# Mutating a minibinder against an archaeal AsnC/Lrp protein

The target is an archaeal transcription regulator AsnC/Lrp ligand binding domain-containing protein, possibly just one domain of it.

Target sequence: MAVGYVLVNVTPGMEIEAYNTIKEMKSVDDITVLFGDYDLIIKLVADDLASIAKTVVEAIRPVEGVINTKTLAGADVI

Starting binder: SRDERAAKAIVKRIQKIIKKELDANGGKLSKKKLDKLELKVFNLALKLLAEAGVTNYIIIREAKDGRLDLDIVPRPNQ

Here is the predicted structure of the unmutated complex.
């Protein structure tokens, strides 16, 4: 099992739409709107690190308005 | 530590691959090429970490402004 945190920049004015789209995704455990250098932080939980990377590249990044991502992920199981 | 040295060597190799791809494309990749490169180097990182016996790590990836950065930070065993 793997956990990843994804920081996302979104085109100004599209933050809520991106939030609503991303929050419905299978691997998304939590999503929060931020104020600062990034607009959203997303907690992903998946079976492995490869699945985290696929979700970021294939599901999150294609969301309309998503500009940049920074992902921190490891095999973090308590 | 042994794991730290192995992770640093892997990072250097991956950053060289990323730099070569960026240089071949004028220093900035299209979104599609960036996505493809990210998955390619991420999977290579997982393979190299497994071959080196490094099991407790965080992979950090940033995709911004047509550029990709990847770092690997091994965590101490707890």
């Amino acid at each position: 099992m793997a956990v990843g945190y994804v920081l996302v920049n979104v085109t100004p004015g599209m933050e809520i739409e991106a939030y609503n789209t991303i929050k419905e995704m299978k691997s998304v455990d939590d999503i929060t709107v931020l104020f600062g250098d990034y607009d959203l932080i997303i907690k992903l939980v998946a079976d492995d690190l490869a699945s985290i990377a696929k979700t970021v590249v294939e599901a999150i990044r294609p969301v309309e308005g998503v500009i940049n991502t920074k992902t921190l992920a490891g095999a973090d199981v308590i | 530590s042994r794991d730290e040295r192995a992770a640093k060597a892997i990072v250097k190799r991956i950053q060289k691959i990323i730099k070569k791809e960026l240089d071949a494309n004028g220093g900035k990749l299209s979104k599609k090429k960036l996505d493809k490169l990210e998955l390619k180097v991420f999977n290579l990182a997982l393979k190299l970490l497994a071959e080196a016996g490094v099991t407790n790590y965080i992979i950090i990836r940033e995709a911004k402004d047509g550029r990709l950065d990847l770092d690997i930070v091994p965590r101490p065993n707890q």

All structures and binding effects here are computed predictions, not measurements.

## The binder's strand

Trial 1 is I59L/I60H. Binder I59 makes a backbone hydrogen bond with target A73, and I60 rests against target K70 and L72. The variant shows much poorer predicted binding than the starting binder, which remains the working design. The model cannot place it reliably. Both mutations remove a β-branched residue, the kind that favors strands, so the pairing with the target may suffer.

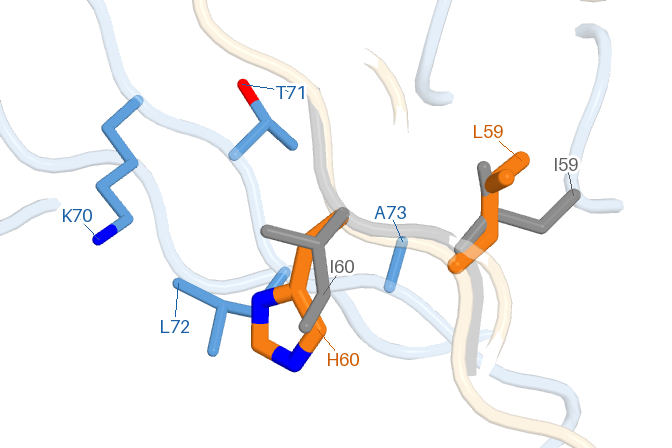
I59L/I60H overlaid on the earlier pose near target K70, T71, L72 and A73, with old side chains gray, new ones orange and target residues blue. Dashes in these pictures mark polar contacts in a single prediction; the text counts only contacts that most of the models share.

Trial 2, K64R, changes a strand lysine that lies against target N68. Modeling suggests that the binder gains a great deal of affinity, and this becomes the working design. R64 keeps the N68 contact and adds hydrogen bonds to target N9 and Y38. The charge is unchanged, so the likely advantage is arginine's broad guanidinium group, which can bond to several partners at once.

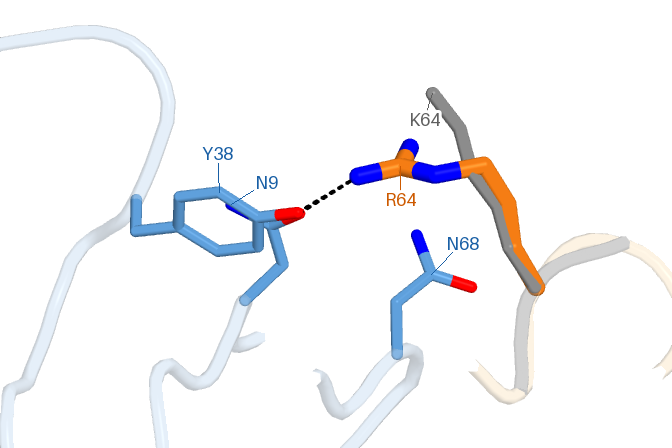
K64R with target N9, Y38 and N68.

## The second helix and its contacts with the target's helix

Trial 3 is F42M/E51K. Binder F42 sits on target L49 and A53, while E51 has no lasting contact. With the working design as the baseline, the pair raises predicted affinity, and both mutations are carried forward. M42 touches the same two residues, K51 stays out of the interface, and binder K31 loses its hydrogen bond and packing with target R61. These contacts don't explain the gain, and neither mutation can be credited alone.

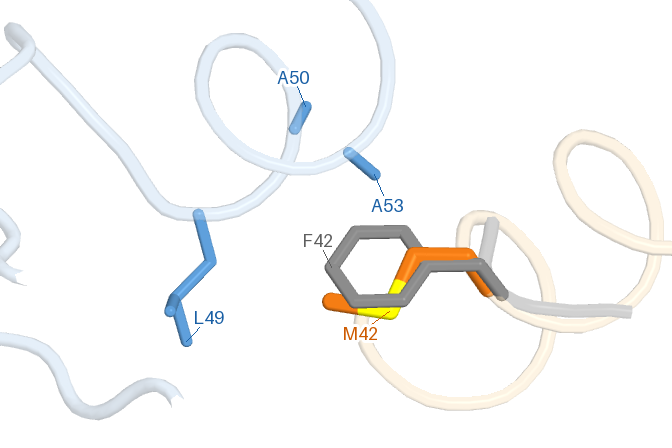
F42M with target L49, A50 and A53.

Trial 4, E38N, replaces a glutamate that leans on target V57 and forms a salt bridge with target R61. The change is predicted to hurt binding badly and is dropped. No dependable complex emerges. Asparagine is shorter and neutral, so the lost salt bridge is a likely cause.

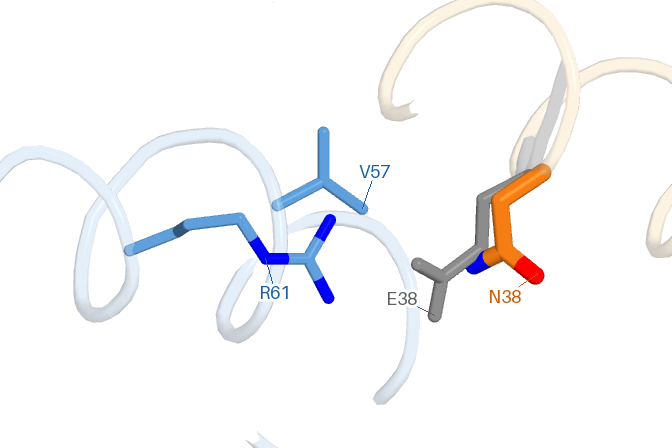
E38N overlaid on the earlier pose, with target V57 and R61.

Trial 5 is D35I/E38M. Both of these binder acids touch target V57 and pair with target R61. The variant shows far weaker predicted binding and is discarded. Its position on the target is uncertain. Hydrophobic side chains might suit V57, but they leave the arginine without either charged partner.

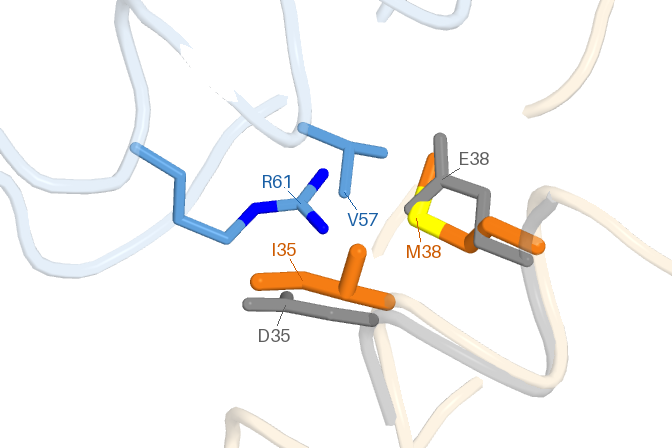
D35I/E38M overlaid on the earlier pose, with target V57 and R61.

## Where helix and strand share the target's surface

Trial 6 is L46W/A63W. Binder L46, on the helix, contacts target L49 and A50, and A63, on the strand, bonds through its backbone to target T69. Modeling suggests a large loss of affinity, so the working design stands. W46 now touches target L49 and A75, while W63 keeps its backbone bond and reaches target R61, I67 and N68. Meanwhile, binder R64 loses its hydrogen bond to target N9, and binder D65 loses its bond to target N68. The bulky rings may gain their contacts by displacing the end of the strand.

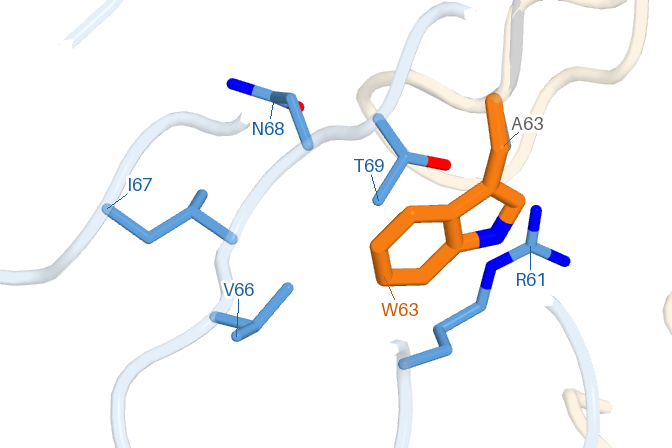
A63W with target R61, V66, I67, N68 and T69.

Trial 7 is D35E/M42R. Binder D35 meets target V57 and R61, and M42 covers target L49 and A53. Against the working design, the pair sharply lowers predicted affinity and is not kept. The model finds no convincing placement. D35E preserves the charge, so an arginine on a nonpolar patch is the stronger suspect, though the longer acid could also fit badly.

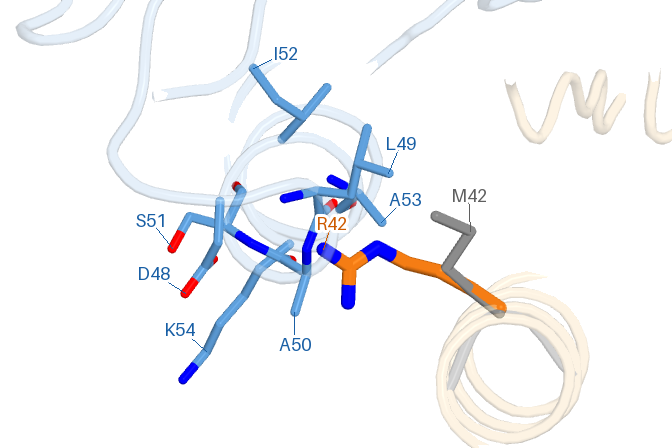
M42R overlaid on the earlier pose, with target residues D48 through K54.

Trial 8, R61I, concerns the binder's own R61, which touches target A53 and T71 and shares a backbone hydrogen bond with T71. The change is about neutral for predicted binding and is not adopted. I61 keeps the backbone bond but loses the packing. This position seems to contribute mainly through its backbone, although isoleucine's preference for strands could offset a small loss.

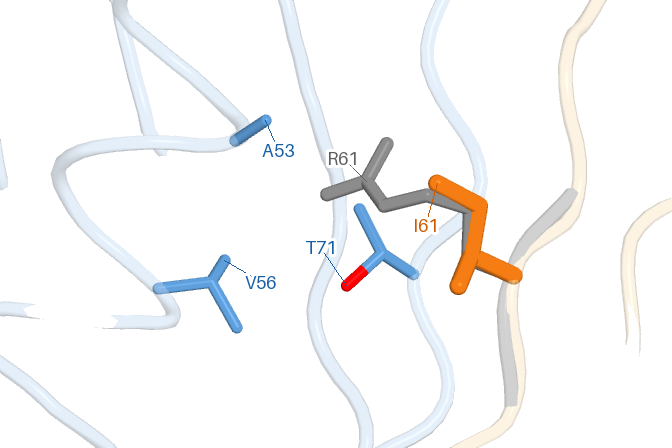
Binder R61I with target A53, V56 and T71.

Trial 9 is E62K/R64K. Binder E62 hydrogen-bonds to target Y38 and lies along target K70, while R64 engages target N9, Y38 and N68. The variant shows much poorer predicted binding and is set aside. There is no trustworthy pose to inspect. Lysine at 64 undoes trial 2, but the starting binder docked with that lysine, so E62K probably adds harm by putting a positive charge beside target K70.

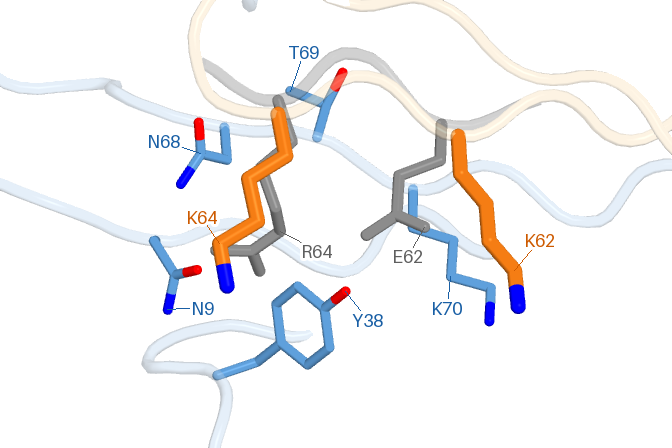
E62K/R64K overlaid on the earlier pose, with target N9, Y38, N68, T69 and K70.

Trial 10 is L39E/R64E. Binder L39 nestles against target A53 and V57, and R64 bonds to target N9 and Y38. Modeling suggests that the binder loses much of its affinity, and neither mutation stays. The model settles on no clear arrangement. Either could be responsible, since one puts a charge on a hydrophobic surface and the other removes the arginine's hydrogen bond donors.

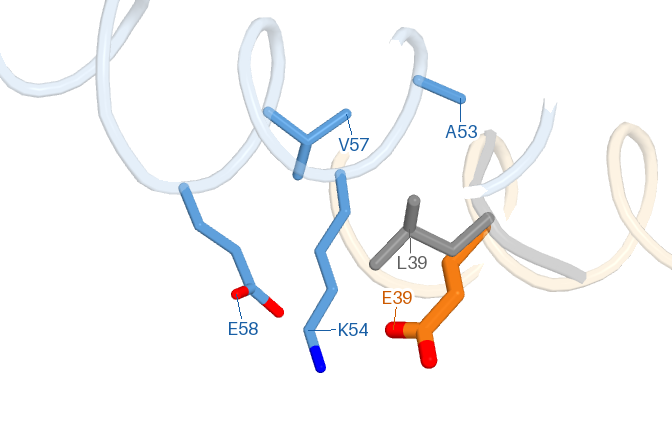
L39E overlaid on the earlier pose, with target A53, K54, V57 and E58.

## The rim near target R61 and the adjoining contacts

Trial 11, K31N, alters a helix lysine that now only grazes target R61 and P62. Relative to the working design, predicted affinity stays near baseline, and K31 is retained. N31 makes no persistent contact, which suggests that the lysine contributes little.

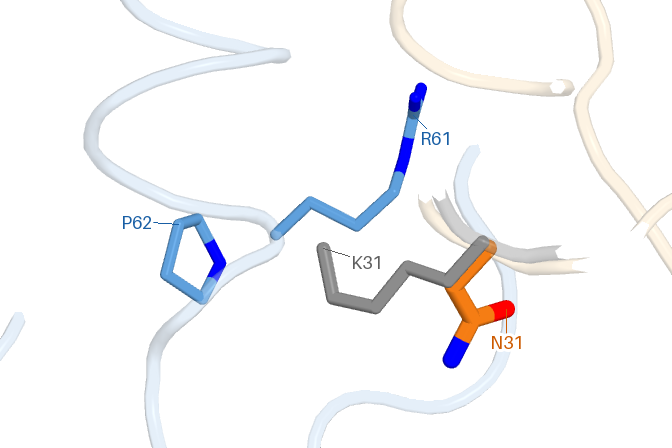
K31N with target R61 and P62.

Trial 12 is E38F/D65G. Binder E38 contacts target V57 and R61, and D65, in the loop after the strand, has a backbone hydrogen bond to target N68. The change is predicted to hurt binding severely and is rejected. The binder has no well-defined position. Losing the acid at 38 could be enough, as in trial 4, and glycine may also loosen the loop.

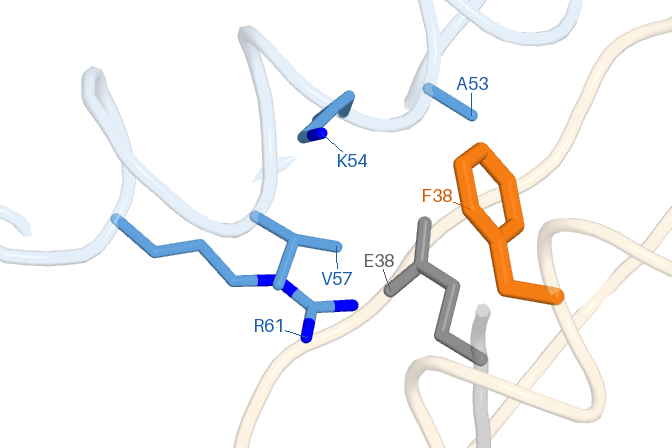
E38F with target A53, K54, V57 and R61.

Trial 13 is L46M/E62S. Binder L46 rests on target L49 and A50, and E62 meets target Y38 and K70. The variant shows far poorer predicted binding, leaving the working design unchanged. The modeled docking is unreliable. Methionine is a mild substitute for leucine, whereas serine is uncharged and probably too short to reach Y38, but the two effects cannot be separated.

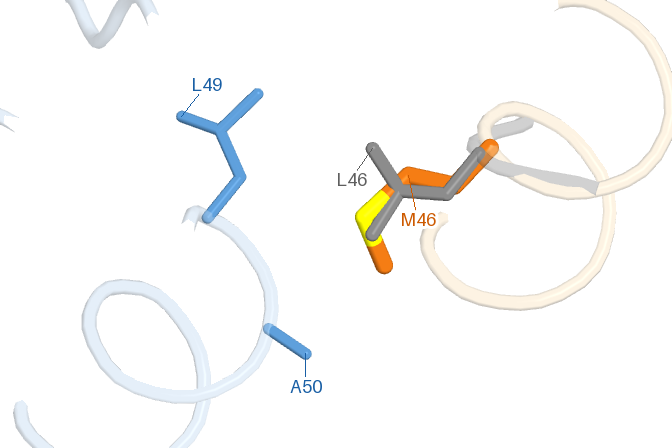
L46M overlaid on the earlier pose, with target L49 and A50.

Trial 14, K31P, returns to the lysine that brushes target R61 and P62. Modeling suggests that the binder roughly retains its affinity, and the mutation is not taken up. P31 has no stable contact. Proline usually disrupts helices, but its position near the start of this one may explain the tolerance.

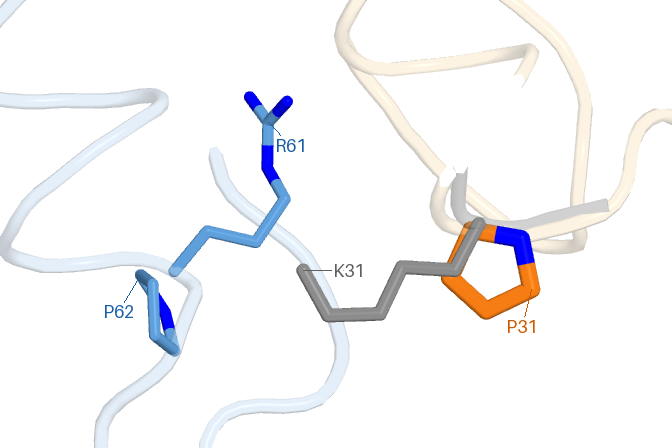
K31P with target R61 and P62.

## Side chains across the middle of the interface

Trial 15 is I60Y/R64A. In the working design, I60 packs against target L72, and R64 reaches target N9, Y38 and N68. From that baseline, the pair greatly lowers predicted affinity and is dropped. No credible binding mode appears. Alanine cannot make the arginine's side-chain hydrogen bonds, and tyrosine may fit poorly against L72.

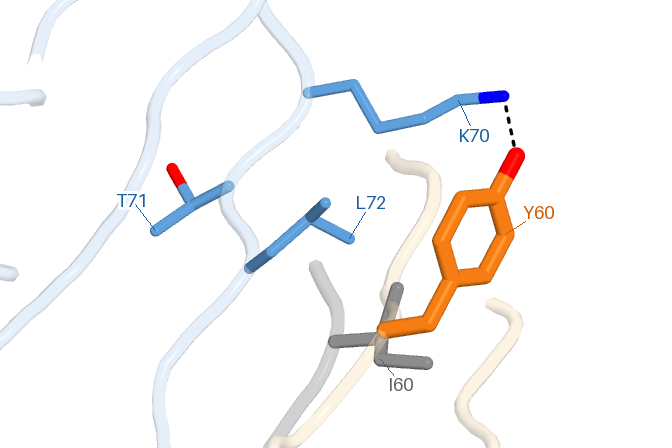
I60Y with target K70, T71 and L72.

Trial 16 is L39W/I60T. Binder L39 contacts target A53 and V57, and I60 contacts target L72. The change is expected to hurt binding heavily, so it is not carried forward. The pose is unresolved. Tryptophan may crowd the target's helix, while threonine keeps the β-branch but offers L72 less hydrophobic surface.

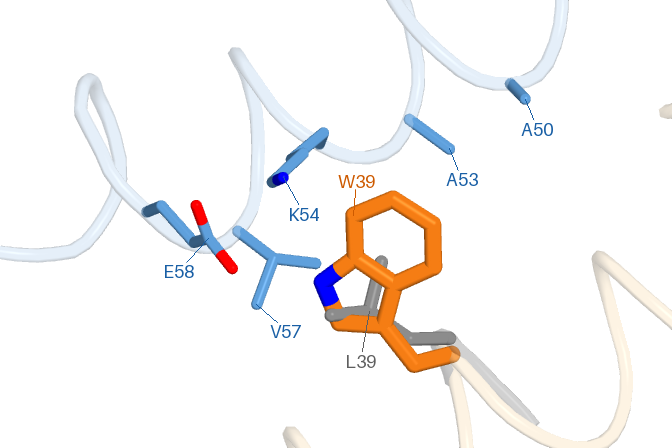
L39W overlaid on the earlier pose, with target A50, A53, K54, V57 and E58.

Trial 17 is L39Y/E62W. Binder L39 sits against target A53 and V57, and E62 against target Y38 and K70. The variant shows much weaker predicted binding and is discarded. The model cannot dock it with confidence. Both rings may be too bulky, and tryptophan also removes the negative charge beside K70.

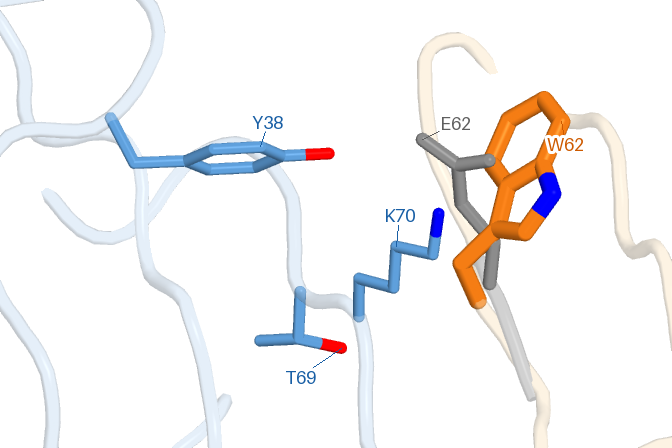
E62W overlaid on the earlier pose, with target Y38, T69 and K70.

Trial 18, E38H, changes only the glutamate that touches target V57 and pairs with target R61. Modeling suggests a steep loss of affinity, so E38 stays. Again the placement is uncertain. Asparagine, methionine, phenylalanine and histidine all lack a negative charge, which points to the salt bridge as the common loss.

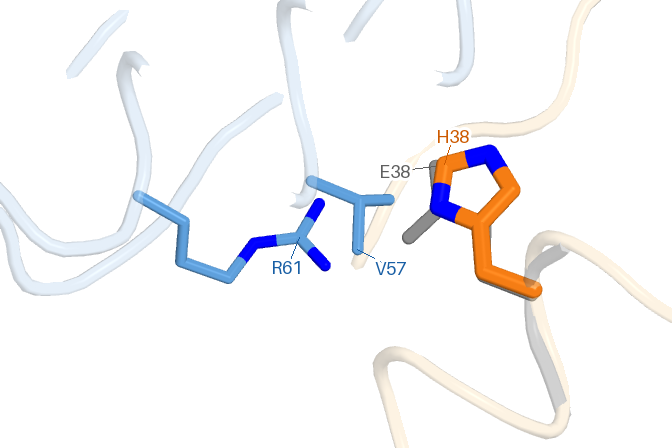
E38H overlaid on the earlier pose, with target V57 and R61.

Trial 19 is L39Y/Y57F. Binder L39 packs against target A53 and V57, and Y57, on the strand, against target L49. Compared with the working design, the pair lowers predicted affinity drastically and is not kept. No reliable complex is obtained. Y57F removes only a hydroxyl, so crowding at 39 is the likelier cause, though L39Y is never tested alone.

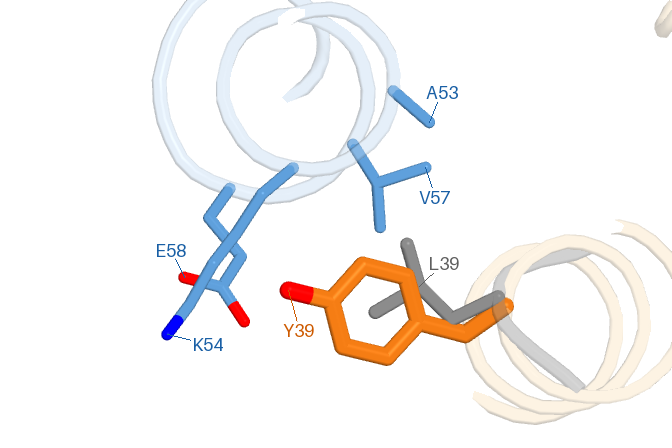
L39Y overlaid on the earlier pose, with target A53, K54, V57 and E58.

## The whole interface

The best design overall comes from trial 3 and carries F42M/E51K/K64R. It has a confidently modeled interface and far better predicted binding than the starting binder.

Final binder: SRDERAAKAIVKRIQKIIKKELDANGGKLSKKKLDKLELKVMNLALKLLAKAGVTNYIIIREARDGRLDLDIVPRPNQ

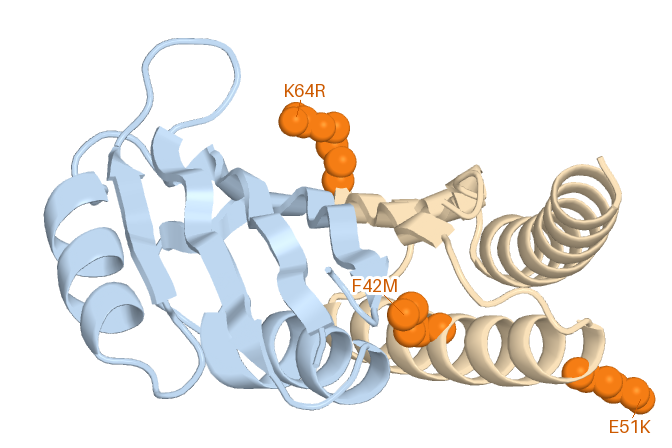
The final complex, with the target pale blue, the binder pale orange and the side chains that differ from the start as orange spheres.

The predictions favor a binder strand that pairs with the target's, through backbone bonds from binder 59, 61 and 63 to target A73, T71 and T69. Arginine at binder 64, bonding to target N9 and Y38, gives the clearest predicted gain. Glutamate at 62 and a hydrophobic isoleucine at 60 also look worth keeping, although both are changed only alongside other mutations.

On the helix, the predictions favor acids facing target R61, with firm support for E38 and less direct support for D35. Beside them, the hydrophobic L39, M42 and L46 cover target L49, A50, A53 and V57. Binder positions 31 and 61 tolerate the substitutions tried.

The clearest thing to avoid is removing the acid at 38. The paired mutations also argue against charges at 39 or 42, large rings at 39, 46 or 63, and anything that disturbs the hydrogen bonds of R64.